Substitution analysis of a minibinder against Streptomyces chorismate mutase

The target is a Streptomyces chorismate mutase, possibly a single domain of the full protein. The site is a largely helical surface where arginines flank exposed hydrophobic side chains.

Target sequence: MTTHLTTGPTSHAADHTPTAPAPAGVSKLTDPARAQDPAPEPVPEPDPEAVIDQARAGIDALDAEIVRLVRERMALSERVQRTRMANGGRRISLARENAVLRRWRHELGEPGTTLAMTLLELCRGRV

Starting binder sequence: SNPPKVDESKLTPRQRFIFRRVKDVVKVAEKKAKKGEDMSDVIEDFKNLQVMIAEFGDNPLFFRRILMVYMLLLSKLYGEDFTKVLQ

This is the structural model for those sequences.
């Protein structure tokens, strides 16, 4: 029996770092030579190429994690196969594989079925 | 366990071809089981292969793997000599 209830931590959305005036950046309001209050500066719009590059770096990180998880699944599948062979069992369970294919189709549609079959091929090794 | 019965009229021609080959082999295994041979694992395997063909075999990337699984299961039915011929 494994039931996990994750309780959200106390979290605060606000970060209220007090703003200390920087000595170098202060065009002081007490400067009588200045006739106008500074206008608020517009927020610079993000560079579209920088946005794209950051998203691609995130995708690359996800790809690395996906590969790692696939390798872990391959290792676990190999252990299962060795254990079953050592105890007179069958190397492959097609009923199990059909269940995996159905789950991936449910989650990701037909492209998910293709991905799952490839994953099962990797995890079976030689048939 | 018994996989669901497959409606062959919904299969593509490629699916139907290999499905029917597997169906013929299941009939052979069932006849051996009625004669007292222990065929329960073999029959289960081939019936689950039929389900795999029917539910997923319309993807052409599966065809080679389906054939390889079929040949592996045939070696279980006809013995180790069949497997050695294939390797």
């Amino acid at each position: 029996m494994t039931t996990h209830l994750t309780t959200g931590p106390t979290s605060h959305a606000a970060d209220h770092t007090p703003t200390a005036p920087a000595p170098a950046g202060v065009s002081k309001l007490t400067d009588p030579a200045r006739a106008q209050d500074p206008a608020p500066e517009p927020v610079p719009e993000p560079d579209p190429e920088a946005v794209i590059d950051q998203a691609r770096a995130g995708i690359d990180a996800l790809d690395a994690e996906i590969v790692r998880l696939v390798r872990e699944r391959m290792a676990l599948s190999e252990r299962v196969q060795r254990t079953r062979m050592a105890n007179g069992g069958r190397r492959i369970s097609l009923a199990r594989e059909n269940a995996v294919l159905r789950r991936w189709r449910h989650e990701l549609g037909e492209p998910g079925t293709t991905l799952a079959m490839t994953l099962l091929e990797l995890c079976r090794g030689r048939v | 366990s018994n996989p669901p019965k497959v409606d062959e009229s919904k299969l593509t021609p490629r699916q139907r071809f290999i499905f029917r080959r597997v169906k013929d082999v299941v009939k052979v295994a069932e006849k051996k089981a009625k004669k007292g041979e222990d065929m329960s694992d073999v029959i289960e395997d081939f019936k689950n292969l039929q389900v795999m063909i029917a539910e997923f075999g319309d993807n052409p990337l599966f065809f080679r793997r389906i054939l390889m699984v079929y040949m592996l299961l045939l070696s279980k039915l006809y013995g180790e000599d069949f497997t050695k011929v294939l390797q």

All structures, and all gains, losses and ties in binding, are computed rather than measured. The 87-residue binder initially lays helix 2 along the target from R90 past L94 and N98 to R105, while helix 3 reaches M117, R124 and V127. Residues numbered 90 or above belong to the target, and all others named belong to the binder. Each mutant is built on and compared with the current lead, initially the starting design.

1. F56V shortens a helix 2 residue whose ring rests against target L101, R102, R105 and T113. With F56V on the binder, predicted binding falls relative to the current lead, which is kept. The mutant cannot be placed reliably, but valine is probably too small to span this patch.

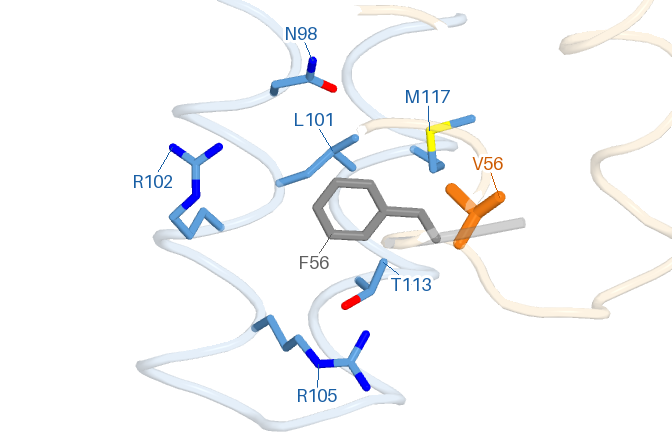
F56V near target L101, R102, R105 and T113, with the old side chain in gray, the new one in orange and target residues in blue. Here and below, any dashes link polar atoms that lie close in one sampled model; some don't hold up in repeat predictions, and the text doesn't count them.

2. D45W replaces a helix 2 aspartate that lies against target R90 and forms a salt bridge with it. The predicted outcome is a loss of affinity, and D45 stays. No dependable complex emerges; the lost charge pair and the bulk of tryptophan are both plausible causes.

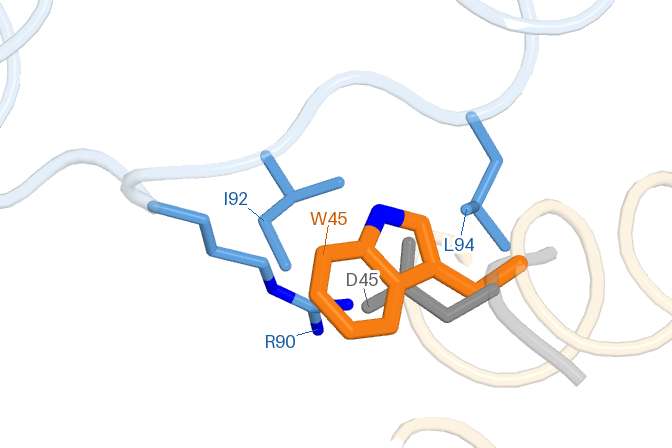
D45W beside target R90, I92 and L94.

3. L49K alters a helix 2 leucine that only grazes target L94. In predicted binding, the advantage goes to the current lead. The lysine's contacts are uncertain, but a charge may be poorly accommodated in a hydrophobic spot between the two proteins.

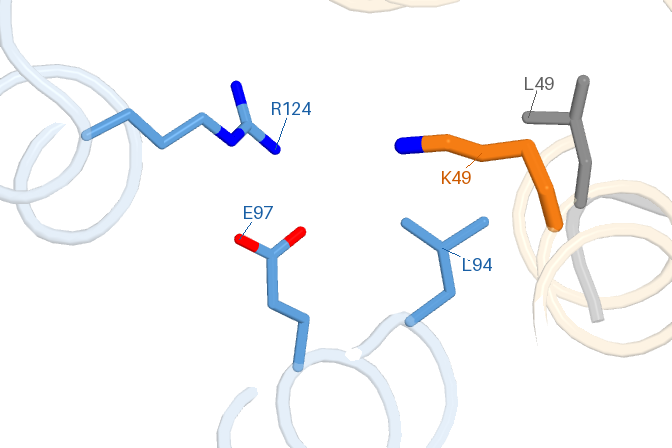
L49K with target L94, E97 and R124.

4. V69M lengthens a helix 3 residue that sits against target L94. The substitution leaves predicted binding about unchanged and is not adopted. Methionine contacts target R124 instead, so one contact may simply offset the other.

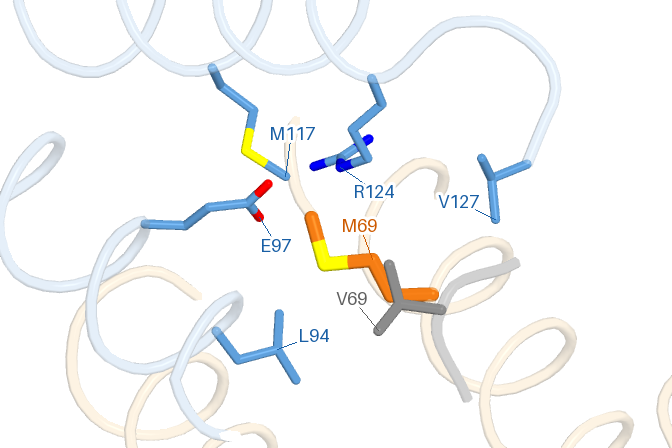
V69M among target L94, E97, M117, R124 and V127.

5. L72F changes a helix 3 leucine in contact with target V127. With L72F on the binder, predicted binding rises, and this mutant becomes the current lead. Phenylalanine keeps V127 and adds target R91 and I92, suggesting that its broad ring bridges the two loop segments better than leucine. Elsewhere, binder F62 gains target L101, while D45 no longer packs against R90.

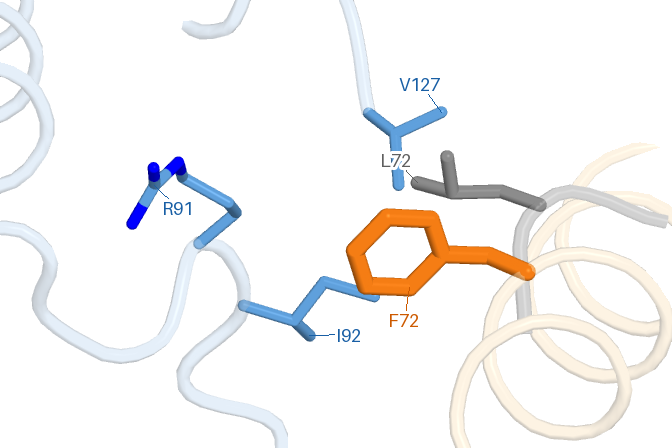
L72F beside target R91, I92 and V127.

6. F56M+L73F replaces both the ring facing target L101, R102, R105 and T113 and a helix 3 leucine in marginal contact with L94. The predicted outcome is a large loss of affinity, and neither substitution is kept. The binding geometry is unresolved. Loss of the ring would fit mutant 1, but crowding at position 73 could also contribute.

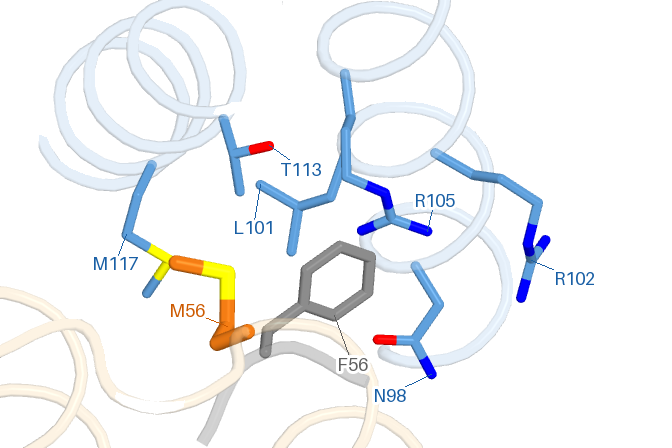
F56M near target L101, R102, R105 and T113.

7. V25A trims a helix 1 residue that has no persistent contact with the target. Against the current lead, predicted binding is roughly a tie, and the lead is retained. Alanine also stays clear of the target, which probably explains the neutral result.

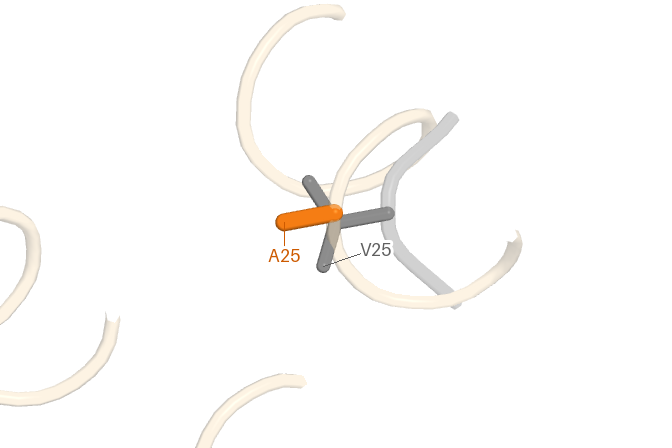
V25A, with no target residue near enough to be drawn.

8. L49V shortens the helix 2 leucine that brushes target L94. The substitution weakens predicted binding and is dropped. Valine still brushes L94, but binder F72 loses target I92. Together with L49K, this suggests that leucine's size and hydrophobicity support the surrounding packing despite its slight direct contact.

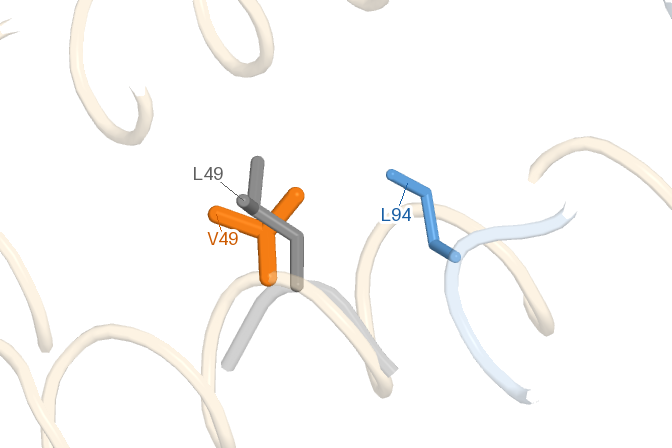
L49V next to target L94.

9. E55K reverses the charge of a helix 2 glutamate that forms a salt bridge with target R102 and a backbone hydrogen bond to R105. With E55K on the binder, predicted binding drops sharply, and the current lead stands. The mutant has no reliable placement, but repulsion between lysine and the two arginines is a likely cause.

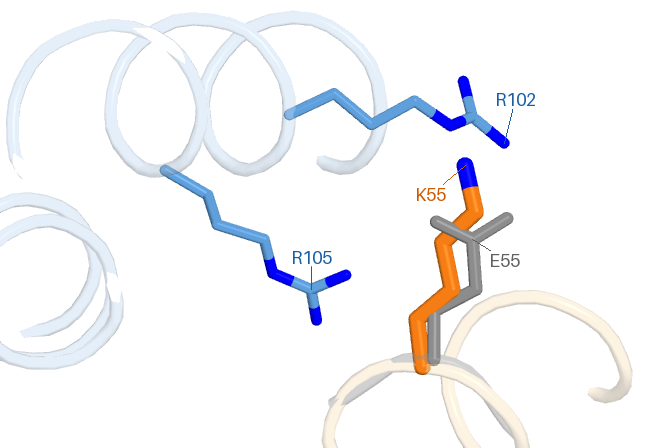
E55K near target R102 and R105, with the mutant superimposed on the earlier design's pose.

10. E55Q+F72L neutralizes the glutamate paired with target R102 and removes the ring contacting R91, I92 and V127. The predicted outcome is a loss of affinity, and the pair is discarded. Q55 lies against R102, with a hydrogen bond replacing the salt bridge, and keeps the backbone bond to R105. L72 only skims I92 and V127, while binder M52 gains target N98. Undoing L72F could account for the loss, so the cost of E55Q alone is unclear.

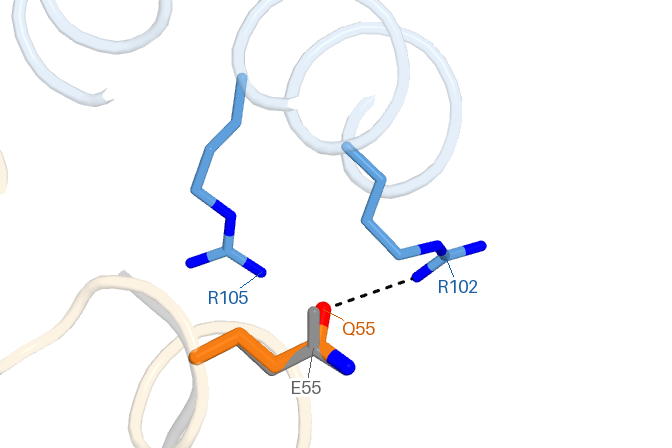
E55Q beside target R102 and R105.

11. M52R+F62A changes a helix 2 methionine lightly touching target L94, E97, N98 and L101, and a helix 3 phenylalanine resting on L101, T113 and M117. Predicted binding favors the current lead by a wide margin. No trustworthy complex is obtained. A partly buried arginine, a cavity left by the ring, or both could be responsible.

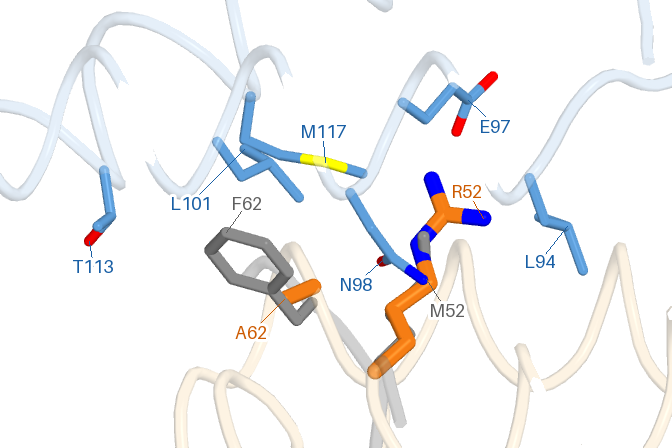
M52R+F62A near target L94, E97, N98, L101, T113 and M117, with the mutant superimposed on the earlier design's pose.

12. F56L puts leucine in place of the ring contacting target L101, R102, R105 and T113. The substitution greatly weakens predicted binding, and F56 stays. Leucine's contacts cannot be assigned with confidence. Alongside the valine and methionine mutants, the result suggests that this patch needs a broad aromatic face as well as hydrophobicity.

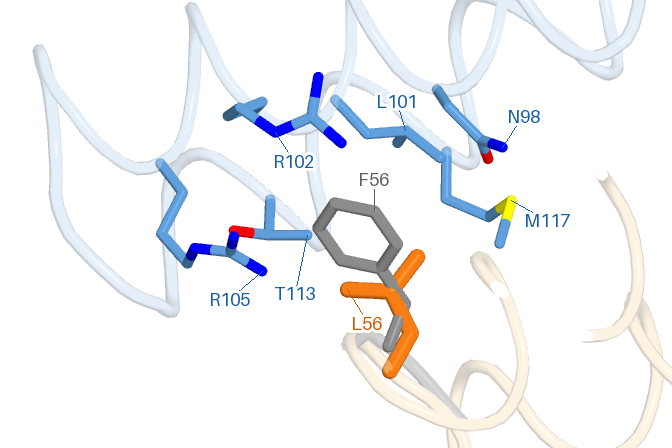
F56L near target L101, R102, R105 and T113.

13. V51I enlarges a helix 2 valine at the fringe of target N98 and R102. With V51I on the binder, predicted binding is essentially flat, and the current lead is kept. Isoleucine makes the same glancing contacts, so its extra carbon apparently adds little.

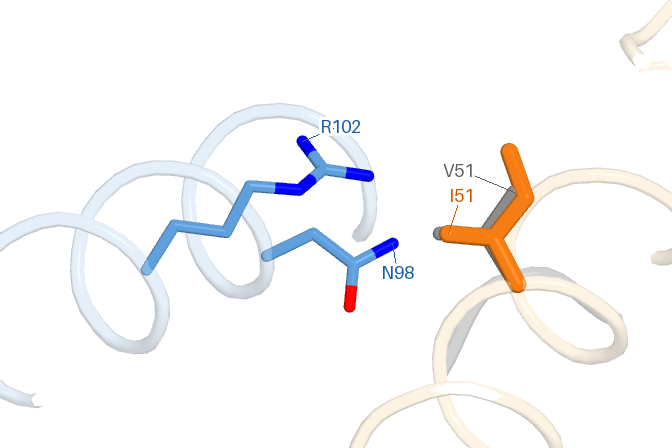
V51I beside target N98 and R102.

14. V69Y replaces the helix 3 valine lying against target L94. The predicted outcome is little change in affinity, and V69 stays. Tyrosine keeps L94 and hydrogen bonds to target E97. Binder L49, M52 and R65 gain contacts with L94, N98 and E121, respectively, and R65 is no longer close to the like-charged R124. These seemingly favorable changes do not explain the tie.

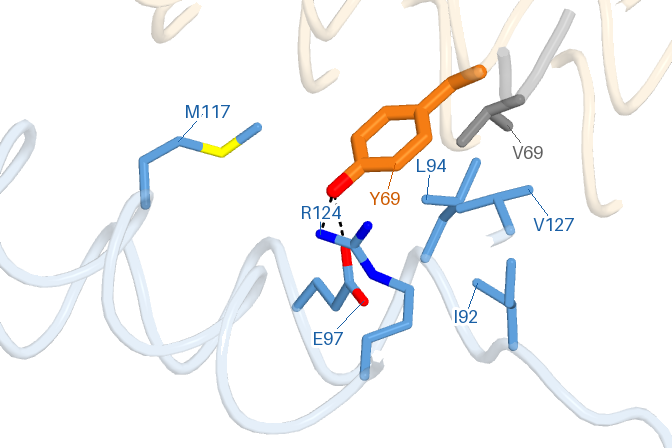
V69Y among target I92, L94, E97, M117, R124 and V127.

15. M68E introduces an acid in place of a helix 3 methionine that grazes target V127. Predicted binding favors the mutant by a wide margin, making it the current lead. E68 has no persistent target contact, but the binder shifts. Its R14 now forms a salt bridge with target E110, hydrogen bonds to that residue's backbone and rests against T113. The D41 packing and E44 salt bridge with target R90 are lost, as is the N59 hydrogen bond to T114. Added negative charge may suit this arginine-rich site, although direct contacts at position 68 do not explain the gain.

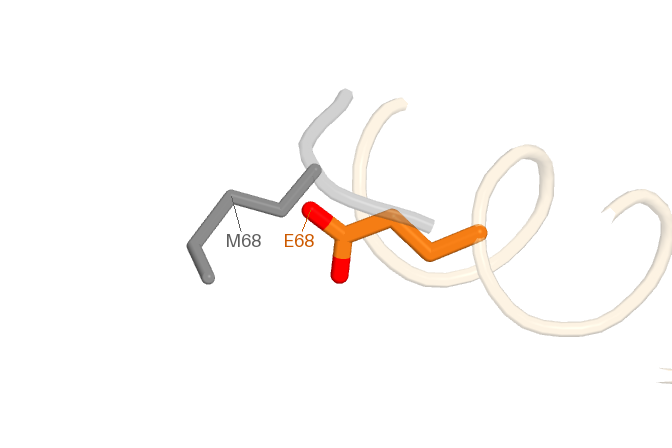
M68E, with the old binder superimposed on the new pose and no target residue near enough to be drawn.

16. V25A+F62A trims two residues: in the current lead, V25 just reaches target L94, and F62 has no lasting target contact. The pair strengthens predicted binding and is carried forward. The binder shifts again, with A62 against target M117 and A25 making no stable contact. Binder N59 hydrogen bonds to E110 and contacts T113 as R14 loses both partners, and D58 approaches the like-charged E110. A smaller residue at 62 may let helix 3 settle against M117, but neither substitution is tested alone in this background. The contrast with mutant 11 suggests that the outcome depends on the pose and the accompanying substitutions.

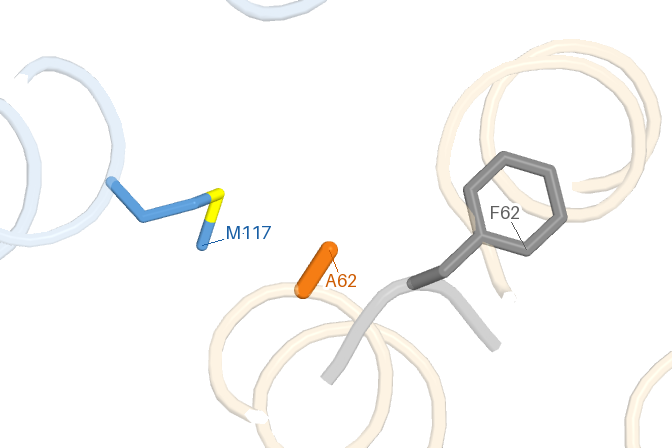
F62A beside target M117, with the old binder superimposed on the new pose.

The best design overall is mutant 16, which carries V25A+F62A+M68E+L72F. Its predicted binding is far better than that of the starting design, and its interface is modelled with confidence.

Final binder sequence: SNPPKVDESKLTPRQRFIFRRVKDAVKVAEKKAKKGEDMSDVIEDFKNLQVMIAEFGDNPLAFRRILEVYMFLLSKLYGEDFTKVLQ

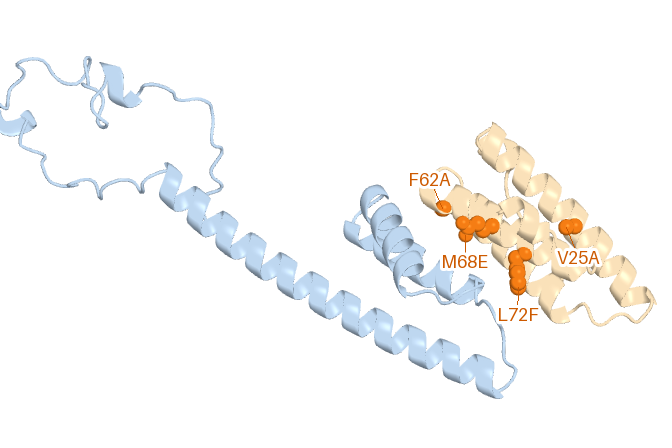
The whole final complex, with the target in pale blue, the binder in pale orange and side chains that differ from the start as orange spheres.

On helix 2, the predictions favor phenylalanine at 56 against target L101, R102 and R105, glutamate at 55 paired with those arginines, and leucine at 49 beside L94. Acidic residues suit the end facing target R90, where D41 forms the final salt bridge. N48 and M52 contact target N98, though neither is varied alone.

On helix 3, they favor phenylalanine at 72 against target I92 and V127, and glutamate at 68 despite its lack of a direct partner. In that background, alanine at 62 against target M117 is favored together with alanine at 25. Positions 51 and 69 accept the larger residues tried without predicted benefit. The predictions argue against aliphatic replacements at 56, a positive charge at 55, lysine or valine at 49, tryptophan at 45, and the pairs M52R+F62A and F56M+L73F.